The target is an HTH rpiR-type domain-containing protein from Erysipelotrichaceae.

Target sequence: MYLVERFVSLYQISPDSTNGKIAFELFMFFRTKSFPNVKEFCRLASISRTSLHRFVSESGFFNGKDLIHSLEDDLKRNEMALPKNS

Starting binder sequence: DDDDDDSPGDKRKVLKKLKRLLERRIARILKKHGKNDMNERERRKIRRLQRISDAISRFLDETEDDDFDEKQENNYEMLIFLVEYYLPP

Backbone model:
């Protein structure tokens, strides 16, 4: 699954929407390769847990942890093309 | 001129250059393997690179050289990261 490109597209289309804000914040953590837990993510992004839950469900995931694992998996999938120590 | 401020015009020039690099990489992959010889991993890579190139084009079509608002600055940063992440030097 190619989630990070979807987040960029979502932000381009609807940057002022709650989903756009969530997509942007997820991208920022993807960039650092370090994701907070769901509670801390909501605090840092200034969003409600309800809004995140809806975003997660609309994205086809069971919960926020499942979404974060899928993003980490997307990172791992891309890095398999290069040595990890390079 | 030489003060290296990241003006919107300079940022748009960077993205135009990166789009050309992405398209050359896509063409190189296609030339190397032919359409019928690519495995699924390589096809996914092509689709990813093409999606990034298309996102750059949308940004360039929606912006001008004179000023970026905050959302356009954020979008620029996202695009630069995607290119650097998937097309390292």
């Amino acid at each position: 699954m190619y989630l990070v490109e979807r987040f960029v597209s979502l932000y381009q289309i609807s940057p002022d929407s709650t989903n756009g804000k969530i997509a942007f914040e997820l991208f920022m953590f993807f960039r650092t390769k370090s994701f907070p837990n769901v509670k801390e993510f909501c605090r840092l992004a200034s969003i409600s847990r309800t809004s995140l839950h809806r975003f997660v469900s609309e994205s086809g995931f069971f919960n926020g942890k499942d979404l974060i694992h899928s993003l980490e998996d997307d990172l791992k999938r891309n890095e398999m093309a290069l040595p990890k120590n390079s | 001129d030489d003060d290296d401020d990241d003006s919107p015009g300079d940022k748009r020039k960077v993205l135009k250059k990166l789009k050309r690099l992405l398209e050359r990489r896509i063409a190189r992959i296609l030339k190397k393997h032919g359409k019928n010889d690519m495995n699924e991993r390589e096809r996914r890579k092509i689709r990813r690179l093409q999606r990034i190139s298309d996102a750059i084009s949308r940004f360039l079509d929606e912006t001008e050289d004179d000023d970026f608002d905050e959302k356009q600055e954020n979008n620029y940063e996202m695009l630069i990261f995607l290119v650097e992440y998937y097309l390292p030097p």

All structures and outcomes described here are model predictions rather than experimental results.

## Trial 1: Met78Glu and Phe81Gln

Both mutations are in binder helix 4, where Met78 lies against target Val8, Tyr11, Phe24 and Phe27, and Phe81 against target Phe27, Phe30 and Arg31. The variant's predicted binding is weaker than that of the parent sequence, here the starting design. The model cannot place it reliably on the target. Polar side chains probably suit this largely hydrophobic patch poorly, though the two effects cannot be separated.

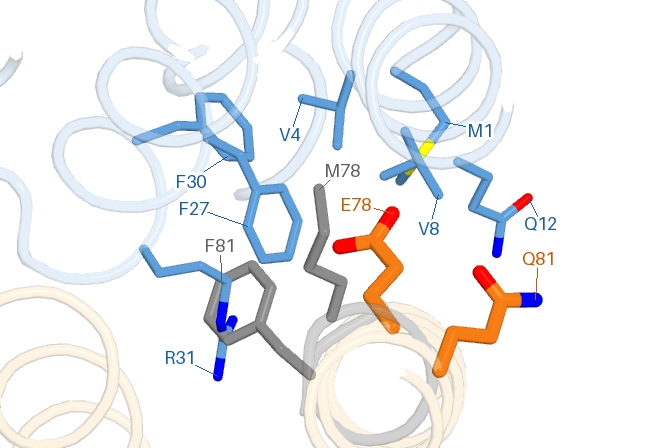
Met78Glu and Phe81Gln near target Val8, Phe27, Phe30 and Arg31, with old side chains gray, new ones orange and target residues blue. Only one of the repeated predictions is pictured each time, with dashes for its possible hydrogen bonds; the text follows the consensus of the predictions, so the two can differ.

## Trial 2: Met78Trp

Met78Trp alone puts a large ring in place of the methionine among target Val8, Tyr11, Phe24 and Phe27. Predicted affinity turns out lower, and the binding position is again uncertain. Hydrophobicity is apparently not enough: flexible methionine may fit where a rigid indole cannot.

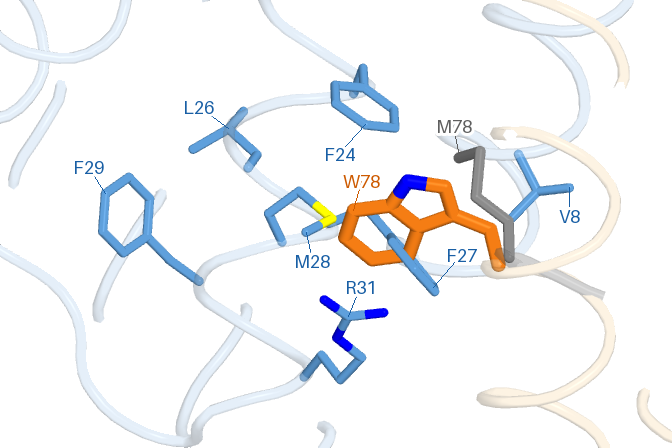
Met78Trp, overlaid on the parent's pose, with target Val8, Phe24, Phe27 and Met28.

## Trial 3: Arg41Lys

Arg41, in binder helix 3, has no consistent contact with the target. Arg41Lys against the parent sequence is a tie in predicted binding. Lysine makes no lasting contact either and keeps the charge, so little changes. The parent stays.

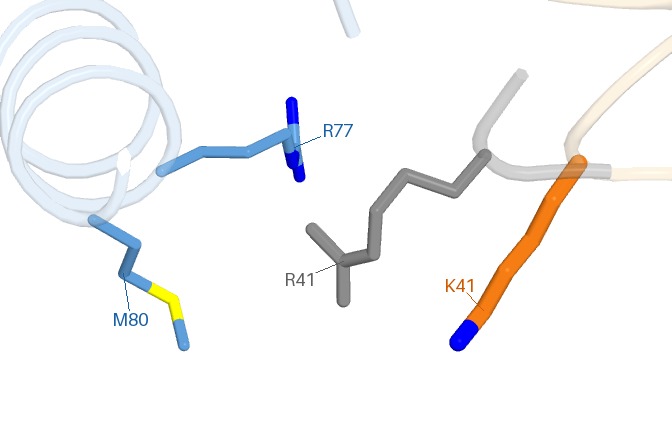
Arg41Lys with target Arg77 and Met80.

## Trial 4: Asn74Ile

Asn74, in binder helix 4, hydrogen-bonds to target Tyr11 and rests against that residue and Phe24. The Asn74Ile variant matches the parent sequence on predicted affinity and is not kept. Isoleucine touches both rings without the hydrogen bond, while binder Arg48 gains one to target Asn78. The lost bond seems dispensable, or is offset by these changes.

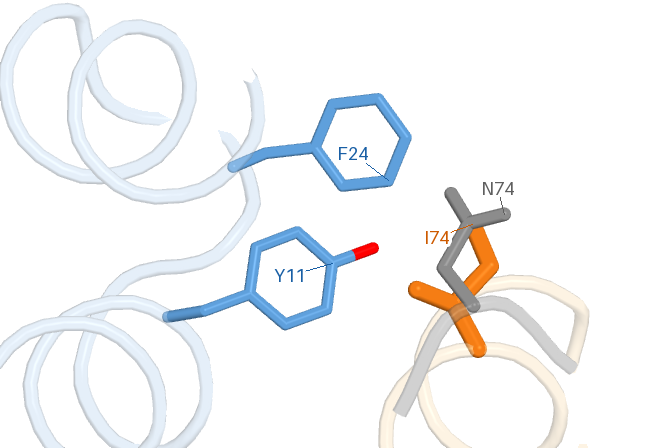
Asn74Ile with target Tyr11 and Phe24.

## Trial 5: Glu62Gln and Asn75Thr

Glu62, in binder helix 3, has no regular target partner, while Asn75, in helix 4, touches target Tyr11 and Gln12. The predicted verdict on the pair is beneficial, and both mutations enter the parent sequence.

Gln62 still makes no steady contact, and Thr75 touches only Gln12. Binder Arg51 gains a salt bridge to target Glu5, and binder Lys71 loses its close packing with target Asp16. The contacts at the mutated positions do not explain the gain, and neither mutation can be credited alone.

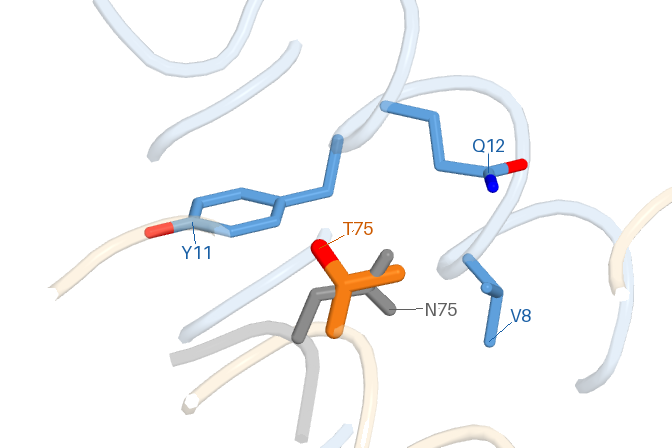
Asn75Thr with target Val8, Tyr11 and Gln12.

## Trial 6: Arg44Glu

Arg44Glu reverses a charge in binder helix 3, where the arginine touches target Met1. The modelled complex seems just as tightly bound, and the parent sequence stays. Glu44 finds no stable partner, and the salt bridge from binder Arg51 to target Glu5 disappears. Neither lost contact appears to matter much here.

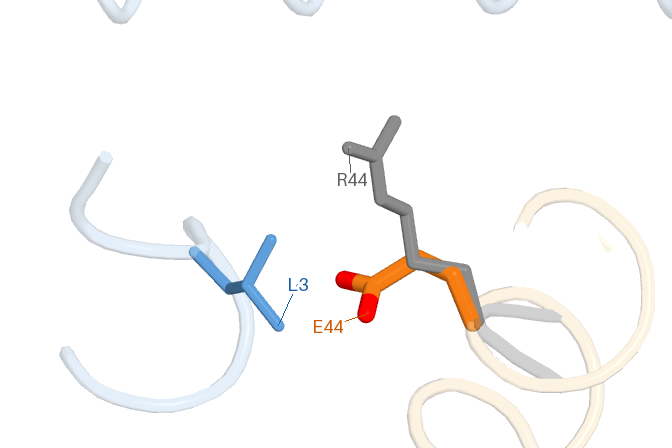
Arg44Glu near target Leu3, with the old binder overlaid on the new pose.

## Trial 7: Ala55Leu

Ala55, in binder helix 3, meets the target only through a backbone hydrogen bond to Gln12. The Ala55Leu variant is predicted to bind more strongly than the parent sequence, and replaces it.

Leucine reaches target Glu5, Val8 and Ser9, probably filling space on that helix that alanine leaves open. Binder Arg47 gains a hydrogen bond to target Tyr2, and binder Arg48 settles against the same residue. Binder Arg51 loses its salt bridge to target Glu5, and binder Leu82 its contact there.

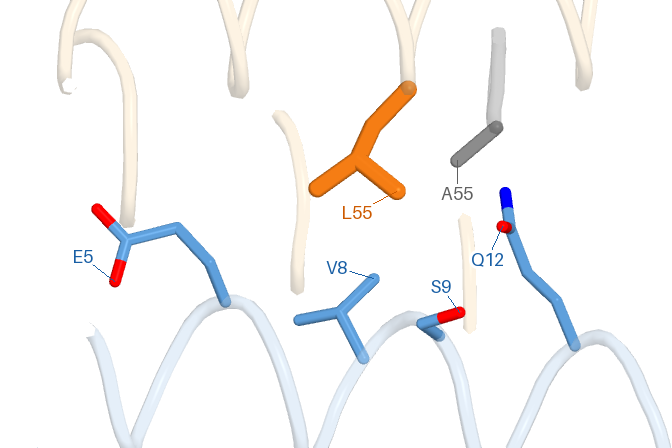
Ala55Leu with target Glu5, Val8, Ser9 and Gln12.

## Trial 8: Arg47Glu and Arg51Asp

Both arginines sit in binder helix 3 and face target Tyr2, Arg47 through a hydrogen bond and Arg51 through packing. With both made acidic, predicted affinity turns out much higher, and the pair is carried forward.

Glu47 lies against target Tyr2 and Asp51 against target Met1. Binder Tyr85 gains hydrogen bonds to the side chain and backbone of target Asp74, and binder Arg58 packs against target Gln12, while binder Tyr86 leaves target Asn78. Neither acid forms a salt bridge with the target, so the benefit may be indirect: less repulsion within this arginine-rich helix could let the binder seat better. Each mutation's share is unknown.

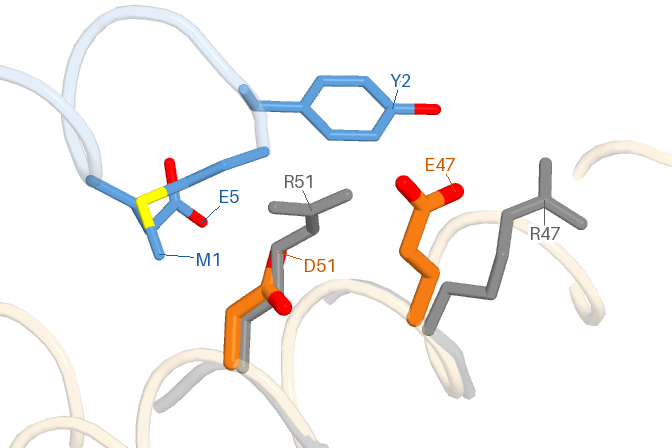
Arg47Glu and Arg51Asp with target Met1, Tyr2 and Glu5.

## Trial 9: Asp51Arg and Lys71Trp

Binder Asp51 touches target Met1. Lys71, in binder helix 4, lies along target Tyr11 and Pro15 and forms a salt bridge with Asp16. In predicted binding, the advantage goes to the parent sequence by a wide margin.

Arg51 touches target Glu5 without a salt bridge. Trp71 keeps Tyr11 and Pro15 but cannot pair with Asp16. Hydrogen bonds from binder Arg58 to target Gln12 and from binder Tyr85 to the target Asp74 side chain also vanish. The lost charge pair, the restored arginine or both could be responsible.

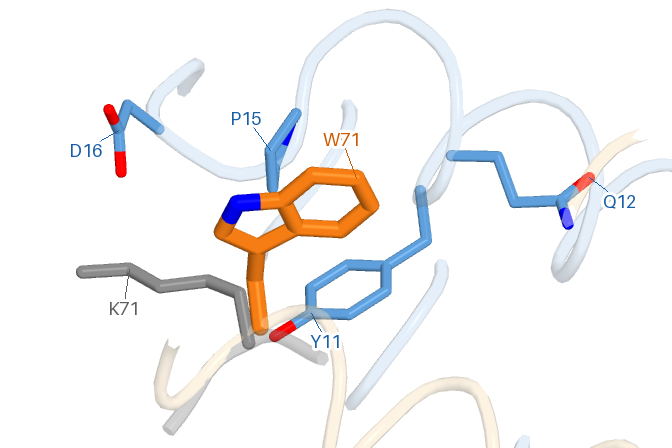
Lys71Trp with target Tyr11, Gln12, Pro15 and Asp16.

## Trial 10: Arg44Glu

Arg44Glu returns in a parent sequence that now carries Leu55, Glu47 and Asp51, and in which binder Arg44 rests against target Tyr2. The variant wins on predicted affinity and becomes the parent.

Glu44 keeps the Tyr2 contact and forms a salt bridge with target Arg77. This probably outweighs two other changes: binder Arg48 now sits near the like-charged Arg77, and binder Tyr86 loses hold of target Glu5. The same mutation finds no partner in trial 6, so its value seems to depend on how the rest of the helix positions it.

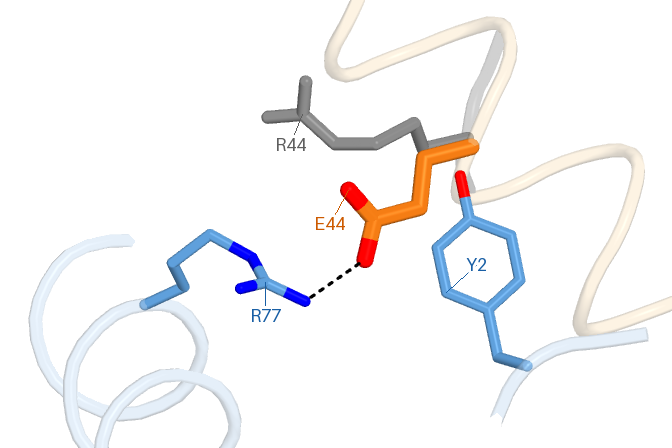
Arg44Glu with target Tyr2 and Arg77.

## Trial 11: Phe81Tyr

Phe81Tyr adds a hydroxyl to the binder ring that lies against target Phe27, Phe30 and Arg31. The predicted effect is inconsequential, and the parent sequence keeps phenylalanine. Tyrosine has the same neighbours, suggesting that the ring does the work and the hydroxyl is merely tolerated.

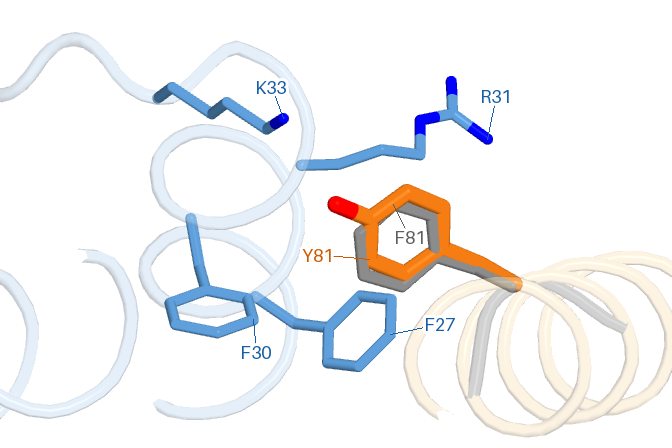
Phe81Tyr with target Phe27, Phe30, Arg31 and Lys33.

## Trial 12: Glu47Asp and Leu82Val

Both mutations shorten a side chain. Binder Glu47 touches target Tyr2, and Leu82, in binder helix 4, touches target Val8 and Phe27. The modelled complex seems far more loosely bound, so the parent sequence stays.

Asp47 only grazes Tyr2, and Val82 keeps Phe27 but no longer reaches Val8. Binder Tyr85 also loses its contact with target Leu75 and its hydrogen bond to the target Asp74 side chain. Reach probably matters at one or both positions.

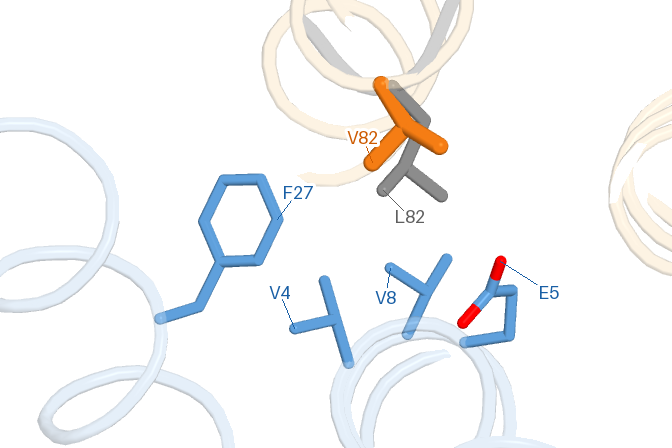
Leu82Val with target Val4, Glu5, Val8 and Phe27.

## Trial 13: Arg48Leu and Arg58Lys

In binder helix 3, Arg48 forms salt bridges with target Glu5 and Asp74, touches Tyr2 and sits near Arg77. Binder Arg58 hydrogen-bonds to target Ser9 and Gln12. The double variant's predicted binding is far weaker than that of the parent sequence.

Leu48 still touches Tyr2 and Glu5 but cannot form salt bridges, and Lys58 touches Gln12 without either hydrogen bond. Binder Glu44 loses target Arg77 and Tyr2, binder Glu47 also leaves Tyr2, and binder Asp51 ends up near the like-charged target Glu5. One or both arginines likely organize this polar network.

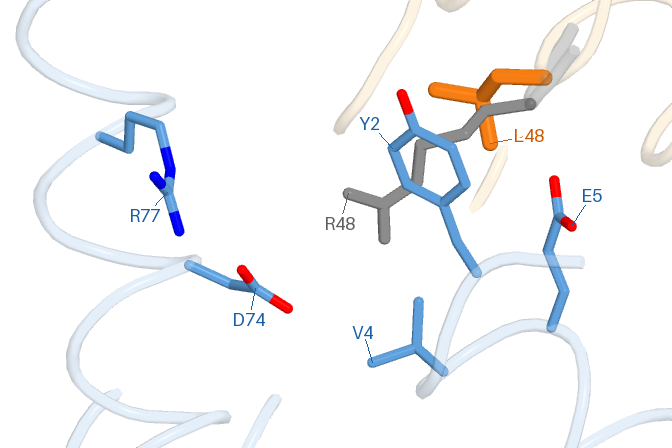
Arg48Leu with target Tyr2, Glu5, Asp74 and Arg77.

## Trial 14: Lys71Gly and Tyr85Leu

In binder helix 4, Lys71 pairs with target Asp16 beside Tyr11 and Pro15. Binder Tyr85 lies against target Phe30, Leu75 and Asn78 and hydrogen-bonds to Asp74. Predicted affinity after both mutations comes out lower, and neither is kept.

Gly71 loses the salt bridge and only brushes Tyr11 and Pro15, while Leu85 retains just Phe30. Either loss could explain the drop, and glycine may also destabilize the helix. New hydrogen bonds from binder Glu47 to target Tyr2 and from binder Tyr86 to target Asn78 apparently do not compensate.

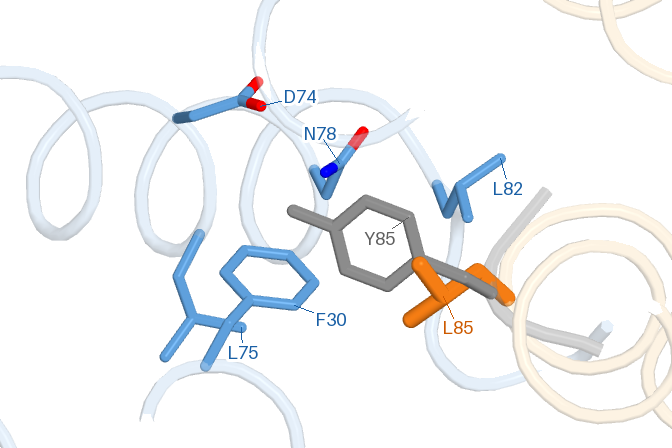
Tyr85Leu with target Phe30, Asp74, Leu75 and Asn78.

## Trial 15: Asn74Ala and Tyr85Leu

Tyr85Leu again replaces the binder tyrosine that hydrogen-bonds to target Asp74, this time alongside a mutation of binder Asn74, which contacts target Tyr11 and Phe24. The advantage in predicted binding goes to the parent sequence.

Ala74 touches only Tyr11, with no hydrogen bond. Leu85 reaches target Phe30 and Asn78 but neither Leu75 nor Asp74, and binder Tyr86 again bonds to target Asn78. Tyr85Leu is common to this decline and the previous one, which makes it a likely contributor, though it is never tested alone.

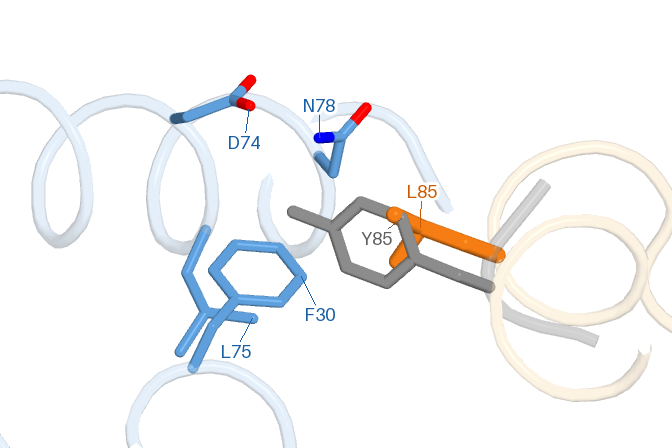
Tyr85Leu with target Phe30, Asp74, Leu75 and Asn78, in the variant that also carries Asn74Ala.

## Trial 16: Leu55His

Binder Leu55 rests on target Glu5, Val8 and Ser9, with a backbone hydrogen bond to Gln12. Against the parent sequence, Leu55His loses heavily on predicted affinity.

Histidine touches target Met1, Val8 and Ser9 and hydrogen-bonds to the Glu5 backbone. However, the backbone bond to Gln12 is gone, and binder Arg58 loses its bonds to target Ser9 and Gln12. The polar ring probably fits this spot less well than leucine and disturbs the neighbouring arginine.

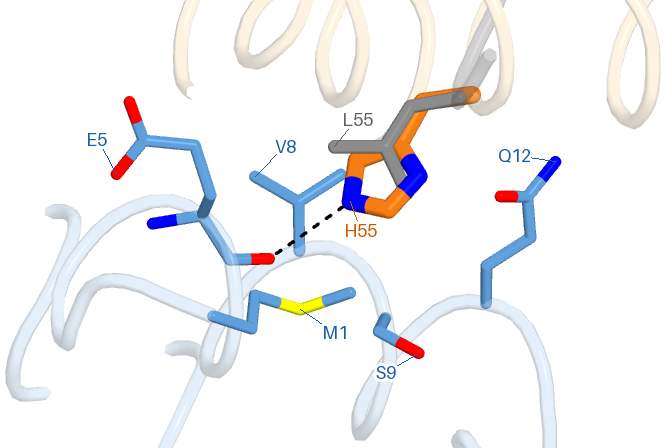
Leu55His with target Met1, Glu5, Val8, Ser9 and Gln12.

## The resulting design

The best design is the one from trial 10, carrying Arg44Glu, Arg47Glu, Arg51Asp, Ala55Leu, Glu62Gln and Asn75Thr. It is predicted to bind far better than the starting design, and its interface is modelled with confidence.

Final binder sequence: DDDDDDSPGDKRKVLKKLKRLLERRIARILKKHGKNDMNEREREKIERLQDISDLISRFLDQTEDDDFDEKQENTYEMLIFLVEYYLPP

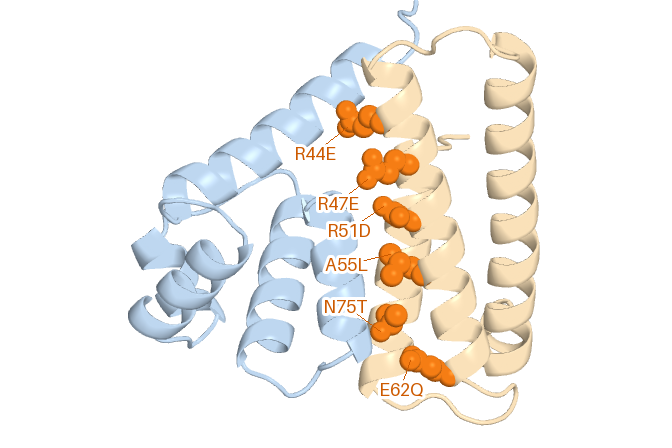
The whole final complex, with the target pale blue, the binder pale orange and side chains that differ from the start as orange spheres.

## What the predictions favor

On binder helix 4, the predictions favor hydrophobic side chains that fit the target patch around Val8, Phe24, Phe27 and Phe30: methionine at 78, phenylalanine or tyrosine at 81, and probably leucine at 82. Binder position 74 accepts asparagine or isoleucine. Paired mutations also support keeping binder Lys71 for target Asp16 and binder Tyr85 for target Asp74.

On binder helix 3, leucine at 55 is preferred to alanine or histidine, and glutamate at 44 helps when it can reach target Arg77. Glutamate at 47 and aspartate at 51 are favored as a pair. Binder Arg48, facing target Glu5 and Asp74, and binder Arg58, facing target Ser9 and Gln12, are best retained, although they are only tested together.

The clearest things to avoid are tryptophan at binder position 78 and histidine at 55. The predictions also disfavor making 78 and 81 both polar, shortening 47 and 82 together, and giving up the salt bridges and hydrogen bonds at 48, 58, 71 and 85.